Reading side-chain swaps in a minibinder against a DUF4007 protein

The starting design is a 64-residue minibinder with three helices, set against a DUF4007 domain-containing protein from Actinomycetes.

Target: MSDSRLGEAALFSFARHETFAPRFGWLHKAYMQVKRDQGAFLAVDAPVRFGVGKNMVYSMRYWARAFKLTREHSPTKGTQAKFSYPTWEARWLLDEDGADPYLEENGSLWLLHWWLVSSRPGAKSHAPAWYTAFHLAPFSRFTVADMTQVVTRHVNFSYDKSPEEASIVKDIECLTKMYARSAPEKAGSPGSYEDLLACPFRDLDLLTFVGTRGNAEWQFTSGHRTSLPARILAYACLDYAAKFSRQANSISVARLANEPGSPGRAFRVRENEIVIALQKVTADHPQLDLTEALGQRSLAFMADPFDLAWEVLDEQYDFVTRRPHFPTREEWAAEFPKLAKAEQKELATKATDATDPDATTDTLFAKETA

Starting binder: DEEYLEYLRRRATELFEEIISNPNSYDKEDLKEIAKLYNFAMESDDEDFFYFLIRLMRRILRRR

The two are predicted to dock like this:
């Protein structure tokens, strides 16, 4: 509905990756460095700390932010320099006691992909070209020129400014490097080690090269995803419902499959694949149900869909059993006072429960009492 | 840095040992390829290659 427009779903951000597709080691390394020093990306010795060249430092900073693993905030009022601080999601995923510190699970690739291309409650996409390609483009097969034209149109409609066209081209070229495997030299091989080391998201198989050597063309794939866990898909469905159907007790499968911003568009799955995944997940979850009326299926939820989304996600990783002493969002935010203040205001704005401002005007805005 | 690489080495070794402890669960040519890749990873100490290898071994373990 209102988020069918790019400007409502994504921030104005183009060509910030310095032409580099993300590497898996970059996300863990960014998290660990930022946890220790929120100014790490701005340090004079950042290339030494991160073990990469200066342009790769800029790229790591962008990708960490784009996957919603960091947020940027000025450490002092009036400064333009922005420190990076790790989100609770990054703490949940990447710390030593996190869900998947080494990103070994296929579900973690799909989860990171969702975080990149979704507009979640309180977190717009930092990747408007990716959002357009997955959610707004009217075709499944394209050249760089085709997709550049579509992104340019949505940018011009949505923002008061436009980037150079070359910046959009760089984003689309980066997107194809990120998701499309190079043609394998042998059938059944894992592909060239250099290609696979460059970007693990090629394992999602969302994009297939279908052109010729002189006329490169790509096609989005769709259908059953053997590497996509049912609980990751259900998480994304509930995460989407938290933004677009939070006050209702349900959301139709047709919306989950077909709307701009939906899991169906992001993961390139159809209604049937969503139904199959939701049948598995709701069977064991008393606050979730898959209902049917007049041949139309809906996901019903008896509690806040944001909270249920994270319960389902925790189940995928057996997280609560394996990590019984994990910090809450409030406890994590309190370790970063500037992040905690901004996140608390954002959470309070979305929550229906108002906090008394006078009770929270002491010197520690981010501190939460249990 | 060196602590980070130590975690990757340890994790790769754990997964490799899990695979070779049940060799009849896997194709012999896959086991040979994994052994070659493991030896290469341990010699090179390349962070990105360790991530690739860890993911490859997890894929193989899931097929078990």
């Amino acid at each position: 509905m209102s988020d069918s427009r790019l400007g409502e779903a994504a921030l104005f951000s183009f060509a910030r990756h310095e032409t580099f597709a993300p590497r898996f080691g970059w996300l863990h390394k960014a998290y660990m460095q930022v946890k220790r020093d929120q100014g790490a990306f701005l340090a004079v010795d950042a290339p030494v700390r991160f073990g990469v060249g200066k342009n790769m430092v800029y790229s790591m900073r962008y990708w960490a932010r784009a996957f919603k693993l960091t947020r940027e905030h000025s450490p002092t009022k009036g400064t333009q320099a922005k420190f990076s601080y790790p989100t609770w999601e990054a703490r949940w995923l990447l710390d030593e006691d996190g869900a998947d510190p080494y990103l070994e699970e296929n579900g973690s690739l799909w989860l990171l992909h969702w975080w990149l291309v979704s507009s979640r409650p309180g977190a717009k996409s930092h990747a408007p070209a990716w959002y357009t390609a997955f959610h707004l483009a009217p075709f499944s097969r394209f050249t760089v020129a085709d997709m550049t034209q579509v992104v340019t149109r949505h940018v011009n409609f949505s923002y008061d400014k436009s980037p150079e066209e070359a910046s959009i081209v760089k984003d689309i070229e980066c997107l194809t490097k990120m998701y499309a495997r190079s043609a394998p030299e042998k059938a059944g091989s894992p592909g060239s080690y250099e290609d696979l080391l460059a970007c693990p998201f090629r394992d999602l198989d969302l994009l297939t090269f279908v052109g010729t050597r002189g006329n490169a063309e790509w096609q989005f794939t769709s259908g059953h995803r053997t590497s996509l866990p049912a609980r990751i898909l259900a998480y994304a469905c509930l995460d989407y419902a938290a933004k677009f159907s939070r006050q209702a007790n349900s959301i139709s499968v047709a919306r989950l499959a077909n709307e701009p911003g939906s899991p169906g568009r992001a993961f390139r799955v159809r209604e049937n694949e969503i139904v199959i995944a939701l049948q598995k997940v709701t069977a064991d979850h008393p606050q979730l149900d898959l209902t049917e009326a007049l041949g139309q299926r809906s996901l019903a939820f008896m509690a806040d869909p944001f909270d249920l989304a994270w319960e389902v996600l925790d189940e995928q990783y057996d997280f609560v059993t394996r990590r019984p002493h994990f910090p809450t969002r409030e406890e994590w935010a309190a370790e970063f006072p500037k992040l905690a203040k901004a996140e608390q205001k954002e959470l309070a704005t979305k929550a229906t429960d108002a906090t008394d401002p006078d009770a929270t005007t002491d010197t520690l805005f981010a501190k939460e009492t249990a | 840095d060196e602590e980070y690489l130590e975690y990757l080495r340890r994790r790769a070794t754990e997964l490799f040992e899990e695979i070779i402890s049940n060799p009849n669960s896997y194709d012999k040519e896959d086991l040979k390829e994994i052994a070659k890749l493991y030896n290469f990873a341990m010699e090179s100490d390349d962070e990105d290659f360790f991530y690739f290898l860890i993911r490859l071994m997890r894929r193989i373990l899931r097929r078990r």

Binder helix 3 supplies most of the contacts. Its Y51 and F52 lie against a largely aromatic target surface that includes F24, Y102 and Y193, while its arginines pair with target E104, E105 and D203. Helix 1 rests beside target H28, K29 and Y102. All structures and effects described here are computed for the interface, and none is measured. Each mutant is compared with the parent, the best design up to that point.

What does D48E, in binder helix 3, do?

Prediction: Computed binding goes up. Aspartate only grazes target R23 and L197, whereas glutamate forms a salt bridge with R23, hydrogen-bonds to target W26 and rests against L197. The extra methylene probably brings the charge within reach. This mutant becomes the parent.

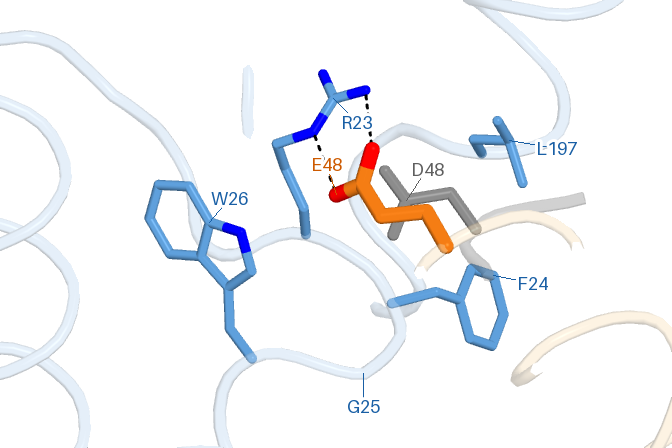
D48E, with the old side chain gray, the new one orange, and target residues including R23, W26 and L197 blue. Each close-up shows one of several predicted models, with close polar atoms joined by dashes; the discussion ignores those that don't recur across predictions.

How does P23A, in a binder loop, fare?

Prediction: Predicted affinity is much lower, and the binder cannot be placed reliably. The proline has no lasting contact with the target, so contacts do not explain this. Its rigid ring may help set the loop's shape.

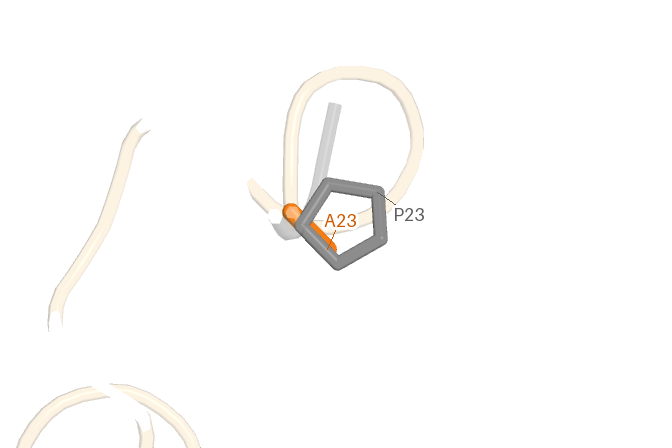
P23A overlaid on the parent's pose, with no target residue near enough to show.

What follows from D1L, at the binder's N-terminus?

Prediction: Predicted binding is reduced, with an uncertain placement. The parent's D1 hydrogen-bonds to target R49, backbone to backbone. Leucine could do the same, so the cause is unclear, though an exposed helix start generally favors aspartate.

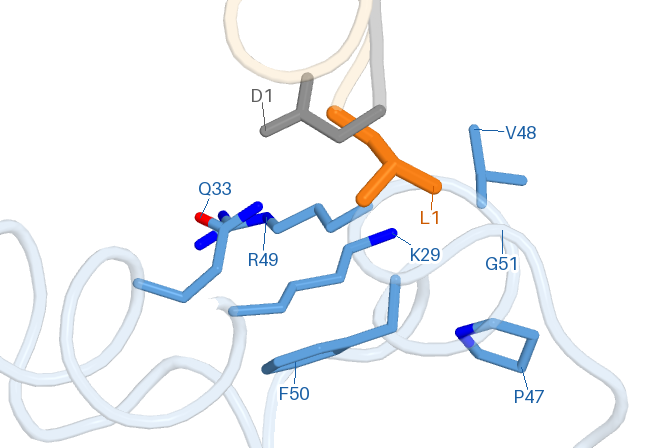
D1L overlaid on the parent's pose, near target V48, R49 and F50.

What is the effect of R55K, in helix 3?

Prediction: The predicted effect is strongly negative, and no dependable binding mode emerges. Binder R55 lies against target F24 and Y102 through E104, hydrogen-bonding to the backbone of Y102 and L103. Lysine keeps the charge but lacks arginine's broad, flat end, which suggests that shape matters here.

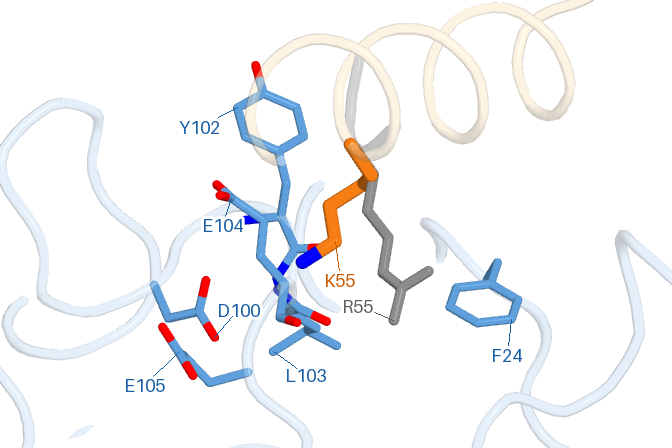
R55K overlaid on the parent's pose, beside target F24, Y102, L103 and E104.

What happens with F49L+Y51T, both in helix 3?

Prediction: Computed binding goes down sharply, leaving the docking in doubt. Binder F49 touches target Y193, while binder Y51 covers target F24, G25, H28 and Y102 and hydrogen-bonds to the Y102 backbone. Smaller side chains probably leave this surface poorly filled, though neither swap is isolated.

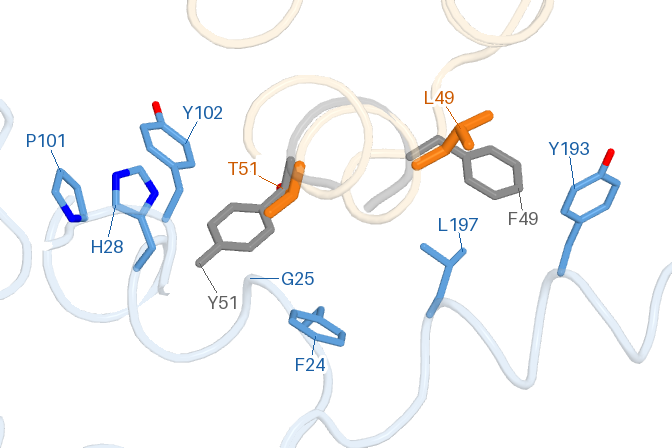
F49L+Y51T overlaid on the parent's pose, with target F24, H28, Y102 and Y193.

How does D30E+E33F+R55Y, spanning helices 2 and 3, compare?

Prediction: Predicted affinity is higher. Binder positions 30 and 33 make no persistent target contact before or after. Y55 gives up arginine's backbone hydrogen bonds but covers the same patch and adds target L196, plausibly because a flat ring suits these nonpolar neighbors. Binder F52 and L56 gain contact with target Y193, while binder Y51 loses its bond to the target Y102 backbone. Credit belongs to the set, and all three swaps carry forward.

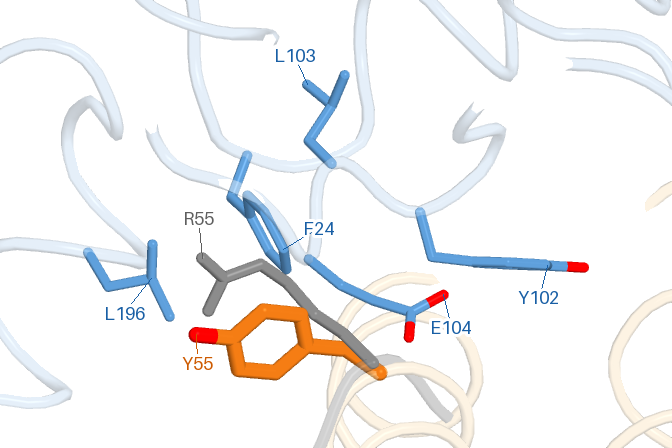
R55Y among target F24, Y102, L103, E104 and L196.

What comes of Y4Q+R58Y, in helices 1 and 3?

Prediction: The pair is computed to be very unfavorable, and the binder moves. Q4 keeps tyrosine's hydrogen bond to target H28 but loses its packing against H28, K29 and M32. Y58 hydrogen-bonds to target E105 but cannot replace arginine's salt bridge to E104, a plausible cost beside acidic residues. New contacts, including one from binder L8 to target Y102 and a salt bridge from binder R11 to target E104, evidently do not compensate.

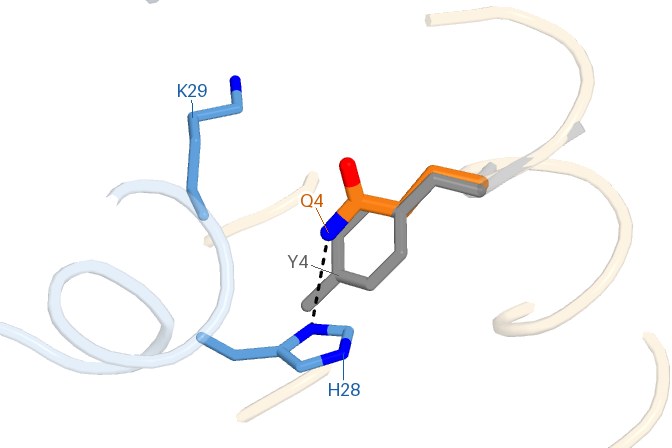
Y4Q beside target H28 and K29, with the parent overlaid on the new pose.

What does E3D+R58K, in the same two helices, do?

Prediction: Predicted binding is greatly reduced, with no trustworthy pose. Binder E3 pairs with target R36, and binder R58 pairs with target E104 while touching Y102. Both swaps preserve charge, so reach or geometry is the likely problem, at either site or both.

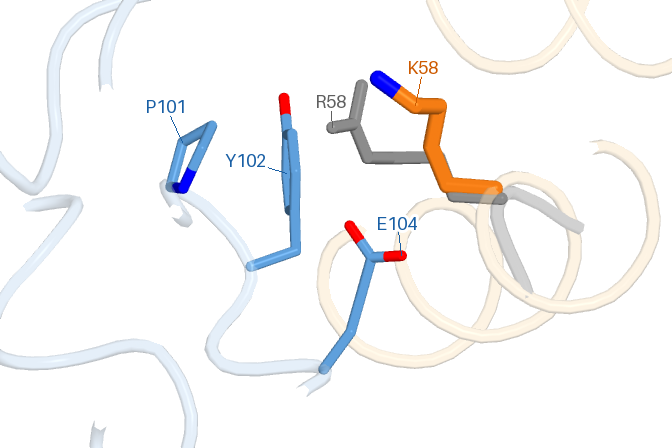
R58K overlaid on the parent's pose, near target P101, Y102 and E104.

What is the result of E48I+Y51L+R62E, all in helix 3?

Prediction: Predicted affinity is far lower, and the binder's position is unresolved. Isoleucine cannot keep E48's salt bridge to target R23, and leucine lacks the ring Y51 sets against target F24 and Y102. Binder R62 pairs with target E104 and E105, which would probably repel glutamate. Any of these could contribute.

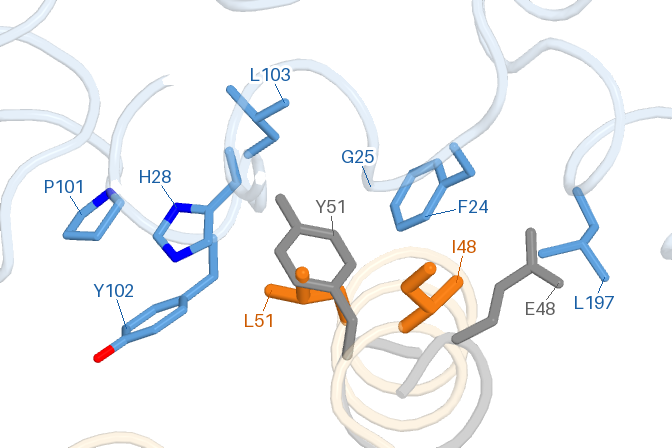
E48I+Y51L with target F24, H28, Y102 and L197.

How does E48K+R59H, also in helix 3, turn out?

Prediction: Computed binding drops steeply, and the modelled arrangement is unreliable. Lysine puts a positive charge where binder E48 pairs with target R23, making repulsion likely. Histidine is also shorter and usually neutral, and may poorly replace binder R59 against target E104.

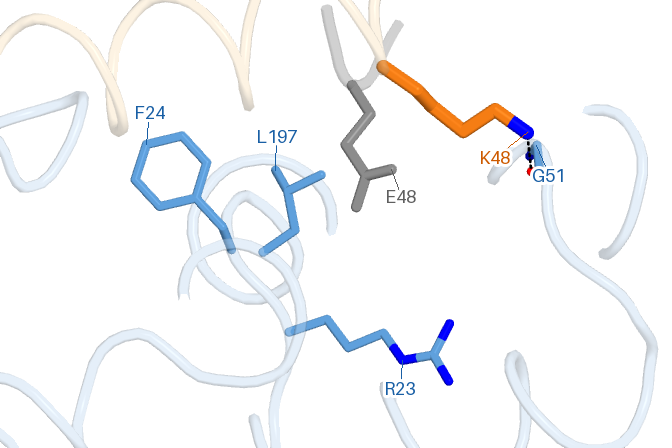
E48K near target R23, F24 and L197.

What about E48A+L56Y+R62M, along the same helix?

Prediction: The predicted effect is heavily negative, with no clear docking. The swaps remove the charges with which binder E48 meets target R23 and binder R62 meets target E104 and E105. Tyrosine also adds bulk where binder L56 touches target Y193. Lost charge pairing is plausible, but crowding cannot be excluded.

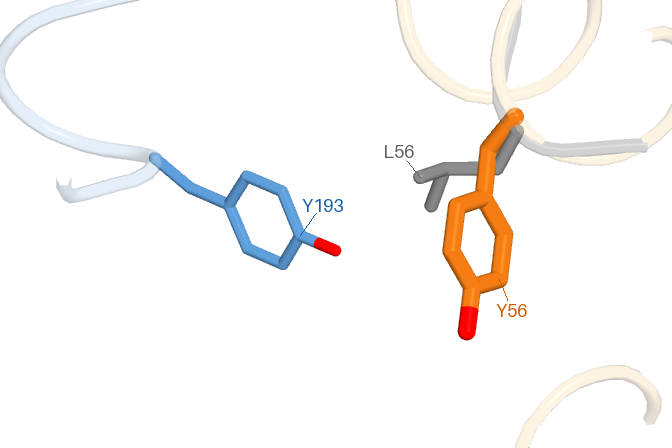
L56Y overlaid on the parent's pose, beside target Y193.

What does Y55R+R58A change in helix 3?

Prediction: Predicted affinity is much lower, and the placement is doubtful. Binder position 55 loses its ring against target F24 and L196, and alanine removes R58's salt bridge to target E104. Earlier parents accommodate R55, which casts suspicion on R58A without proving it responsible.

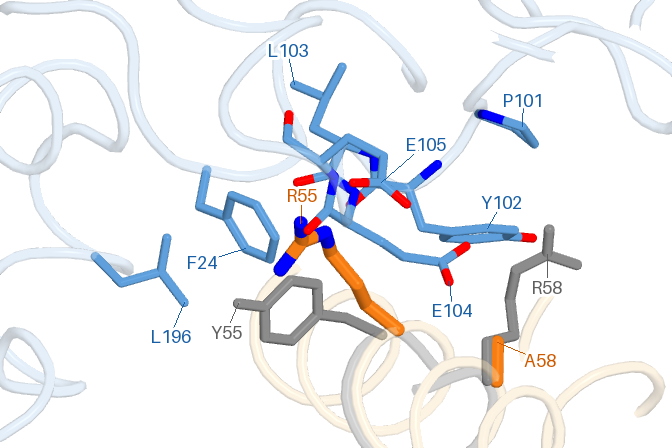
Y55R+R58A overlaid on the parent's pose, with target F24, Y102, E104 and L196.

How does R11L+E47L+I54L, across helices 1 and 3, perform?

Prediction: This set is computed to be highly unfavorable and yields no reliable pose. Binder R11 only brushes target E96 and Y102, binder I54 touches Y102, and binder E47 forms a salt bridge with target K29. Losing that bridge is the most visible cost, though the other leucines may contribute.

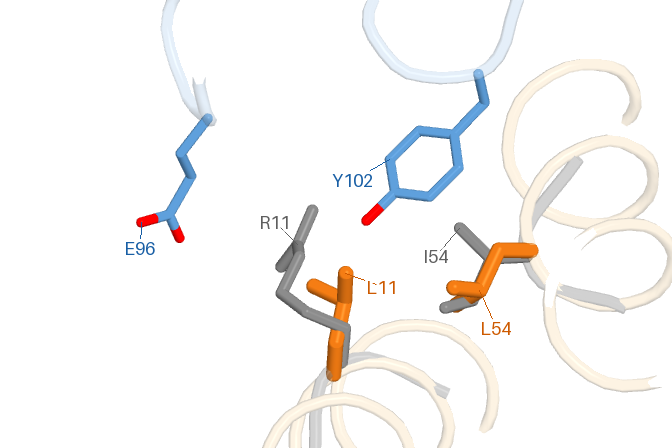
R11L and I54L overlaid on the parent's pose, near target E96 and Y102.

What follows from L8R+Y51L+R59A, again in helices 1 and 3?

Prediction: Computed binding goes far down, and the binder's location is uncertain. Binder L8 lightly touches target H28 and Y102, and binder R59 lies along target E104. Leucine at 51 lacks both the ring that covers target F24 and the hydroxyl available for hydrogen bonding. Every mutant replacing Y51 fares badly, which suggests it matters, although it never changes alone.

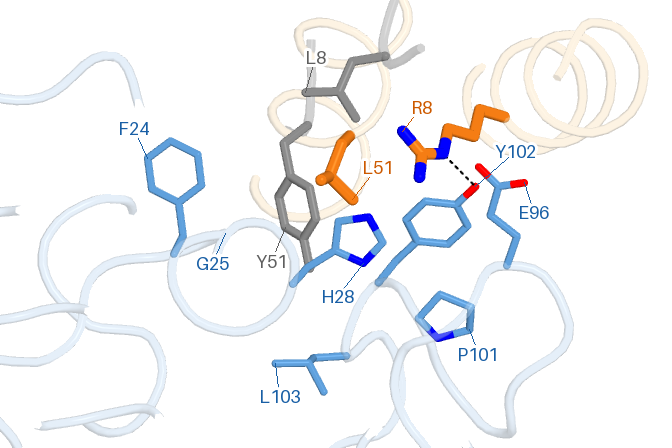
L8R+Y51L among target F24, H28, E96 and Y102.

What is the effect of Y4L+Y7A, both in helix 1?

Prediction: Predicted binding is greatly improved, and the binder settles differently. L4 keeps contact with target K29 but gives up tyrosine's contacts with H28 and M32. A7 leaves target M32 and E96 and just skims Y102. Binder L8 and R11 now lie against target Y102, and R11 pairs with target E104, while contacts from binder D1 to target R49 and binder E3 to target R36 disappear. Removing two bulky rings may let the helix seat better, but Y4Q+R58Y gains similar contacts, so these alone do not explain the result. Both swaps enter the parent.

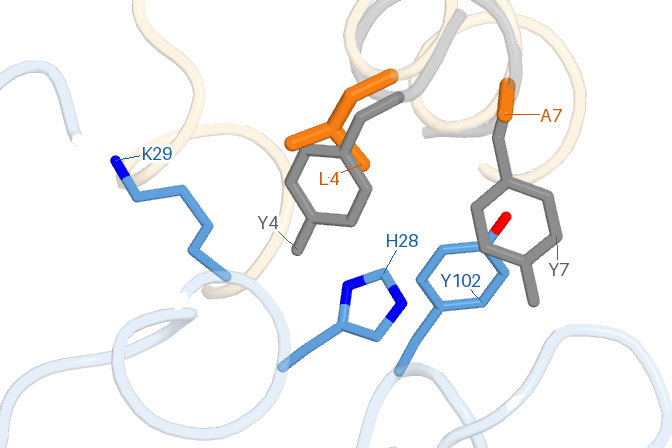
Y4L+Y7A near target H28, K29 and Y102, with the parent overlaid on the new pose.

What does R9K, in helix 1, do?

Prediction: Predicted binding is essentially unchanged. Neither side chain stays in touch with the target, which probably explains the tolerance, although binder L4 picks up target M32. The parent is retained.

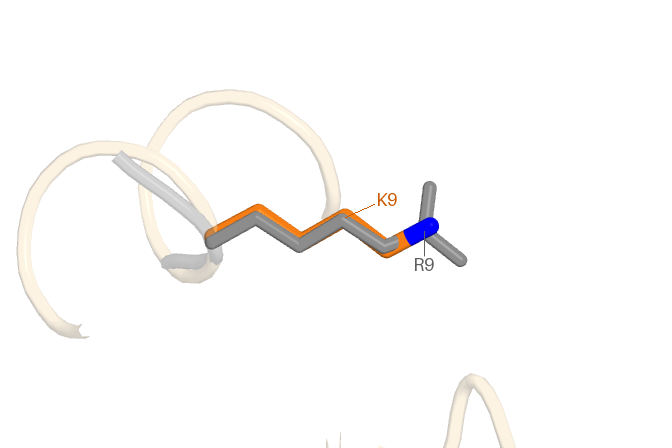
R9K, with no target residue close enough to draw.

What happens when R9K+I60M adds a swap in helix 3?

Prediction: Computed binding stays about level. Neither position engages the target before or after, and binder R59 loses a hydrogen bond to the target G191 backbone at no clear cost. Neither swap is kept.

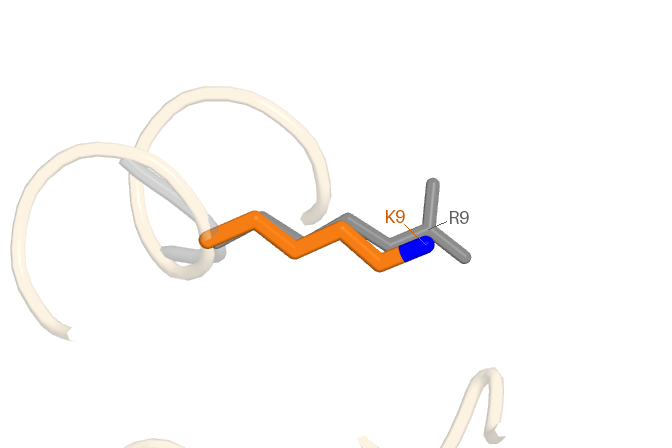
R9K in the R9K+I60M mutant, with no target residue near enough to appear.

The best design overall carries Y4L+Y7A+D30E+E33F+D48E+R55Y. Its predicted affinity is much higher than the starting design's, and its interface is modelled with confidence.

Final binder: DEELLEALRRRATELFEEIISNPNSYDKEELKFIAKLYNFAMESDDEEFFYFLIYLMRRILRRR

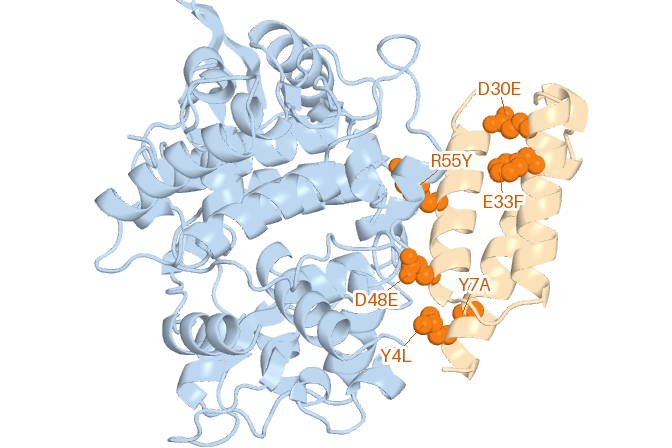
The final complex, with the target pale blue, the binder pale orange and the changed side chains as orange spheres.

The predictions favor an aromatic center on binder helix 3. Binder Y51 covers target F24, H28 and Y102, binder F52 meets target Y193, L196 and L197, and binder Y55 lies over target F24 and L109 while hydrogen-bonding to N106 and D203. In this final model, binder F33 also reaches target Y193.

Around that center, they favor complementary charges with enough reach: glutamates at binder 47 and 48 for target K29 and R23, and arginines at binder 11, 58, 59 and 62 for target E104, E105 and D203. On helix 1, they favor leucine at 4 together with alanine at 7, with binder L8 against target Y102.

Changes to avoid, on these predictions, are lysine at binder 55, alanine for the loop proline at 23 and leucine at 1. Shrinking binder Y51, replacing R58, or removing or reversing the flanking charges also looks unfavorable, though that evidence comes from combined swaps.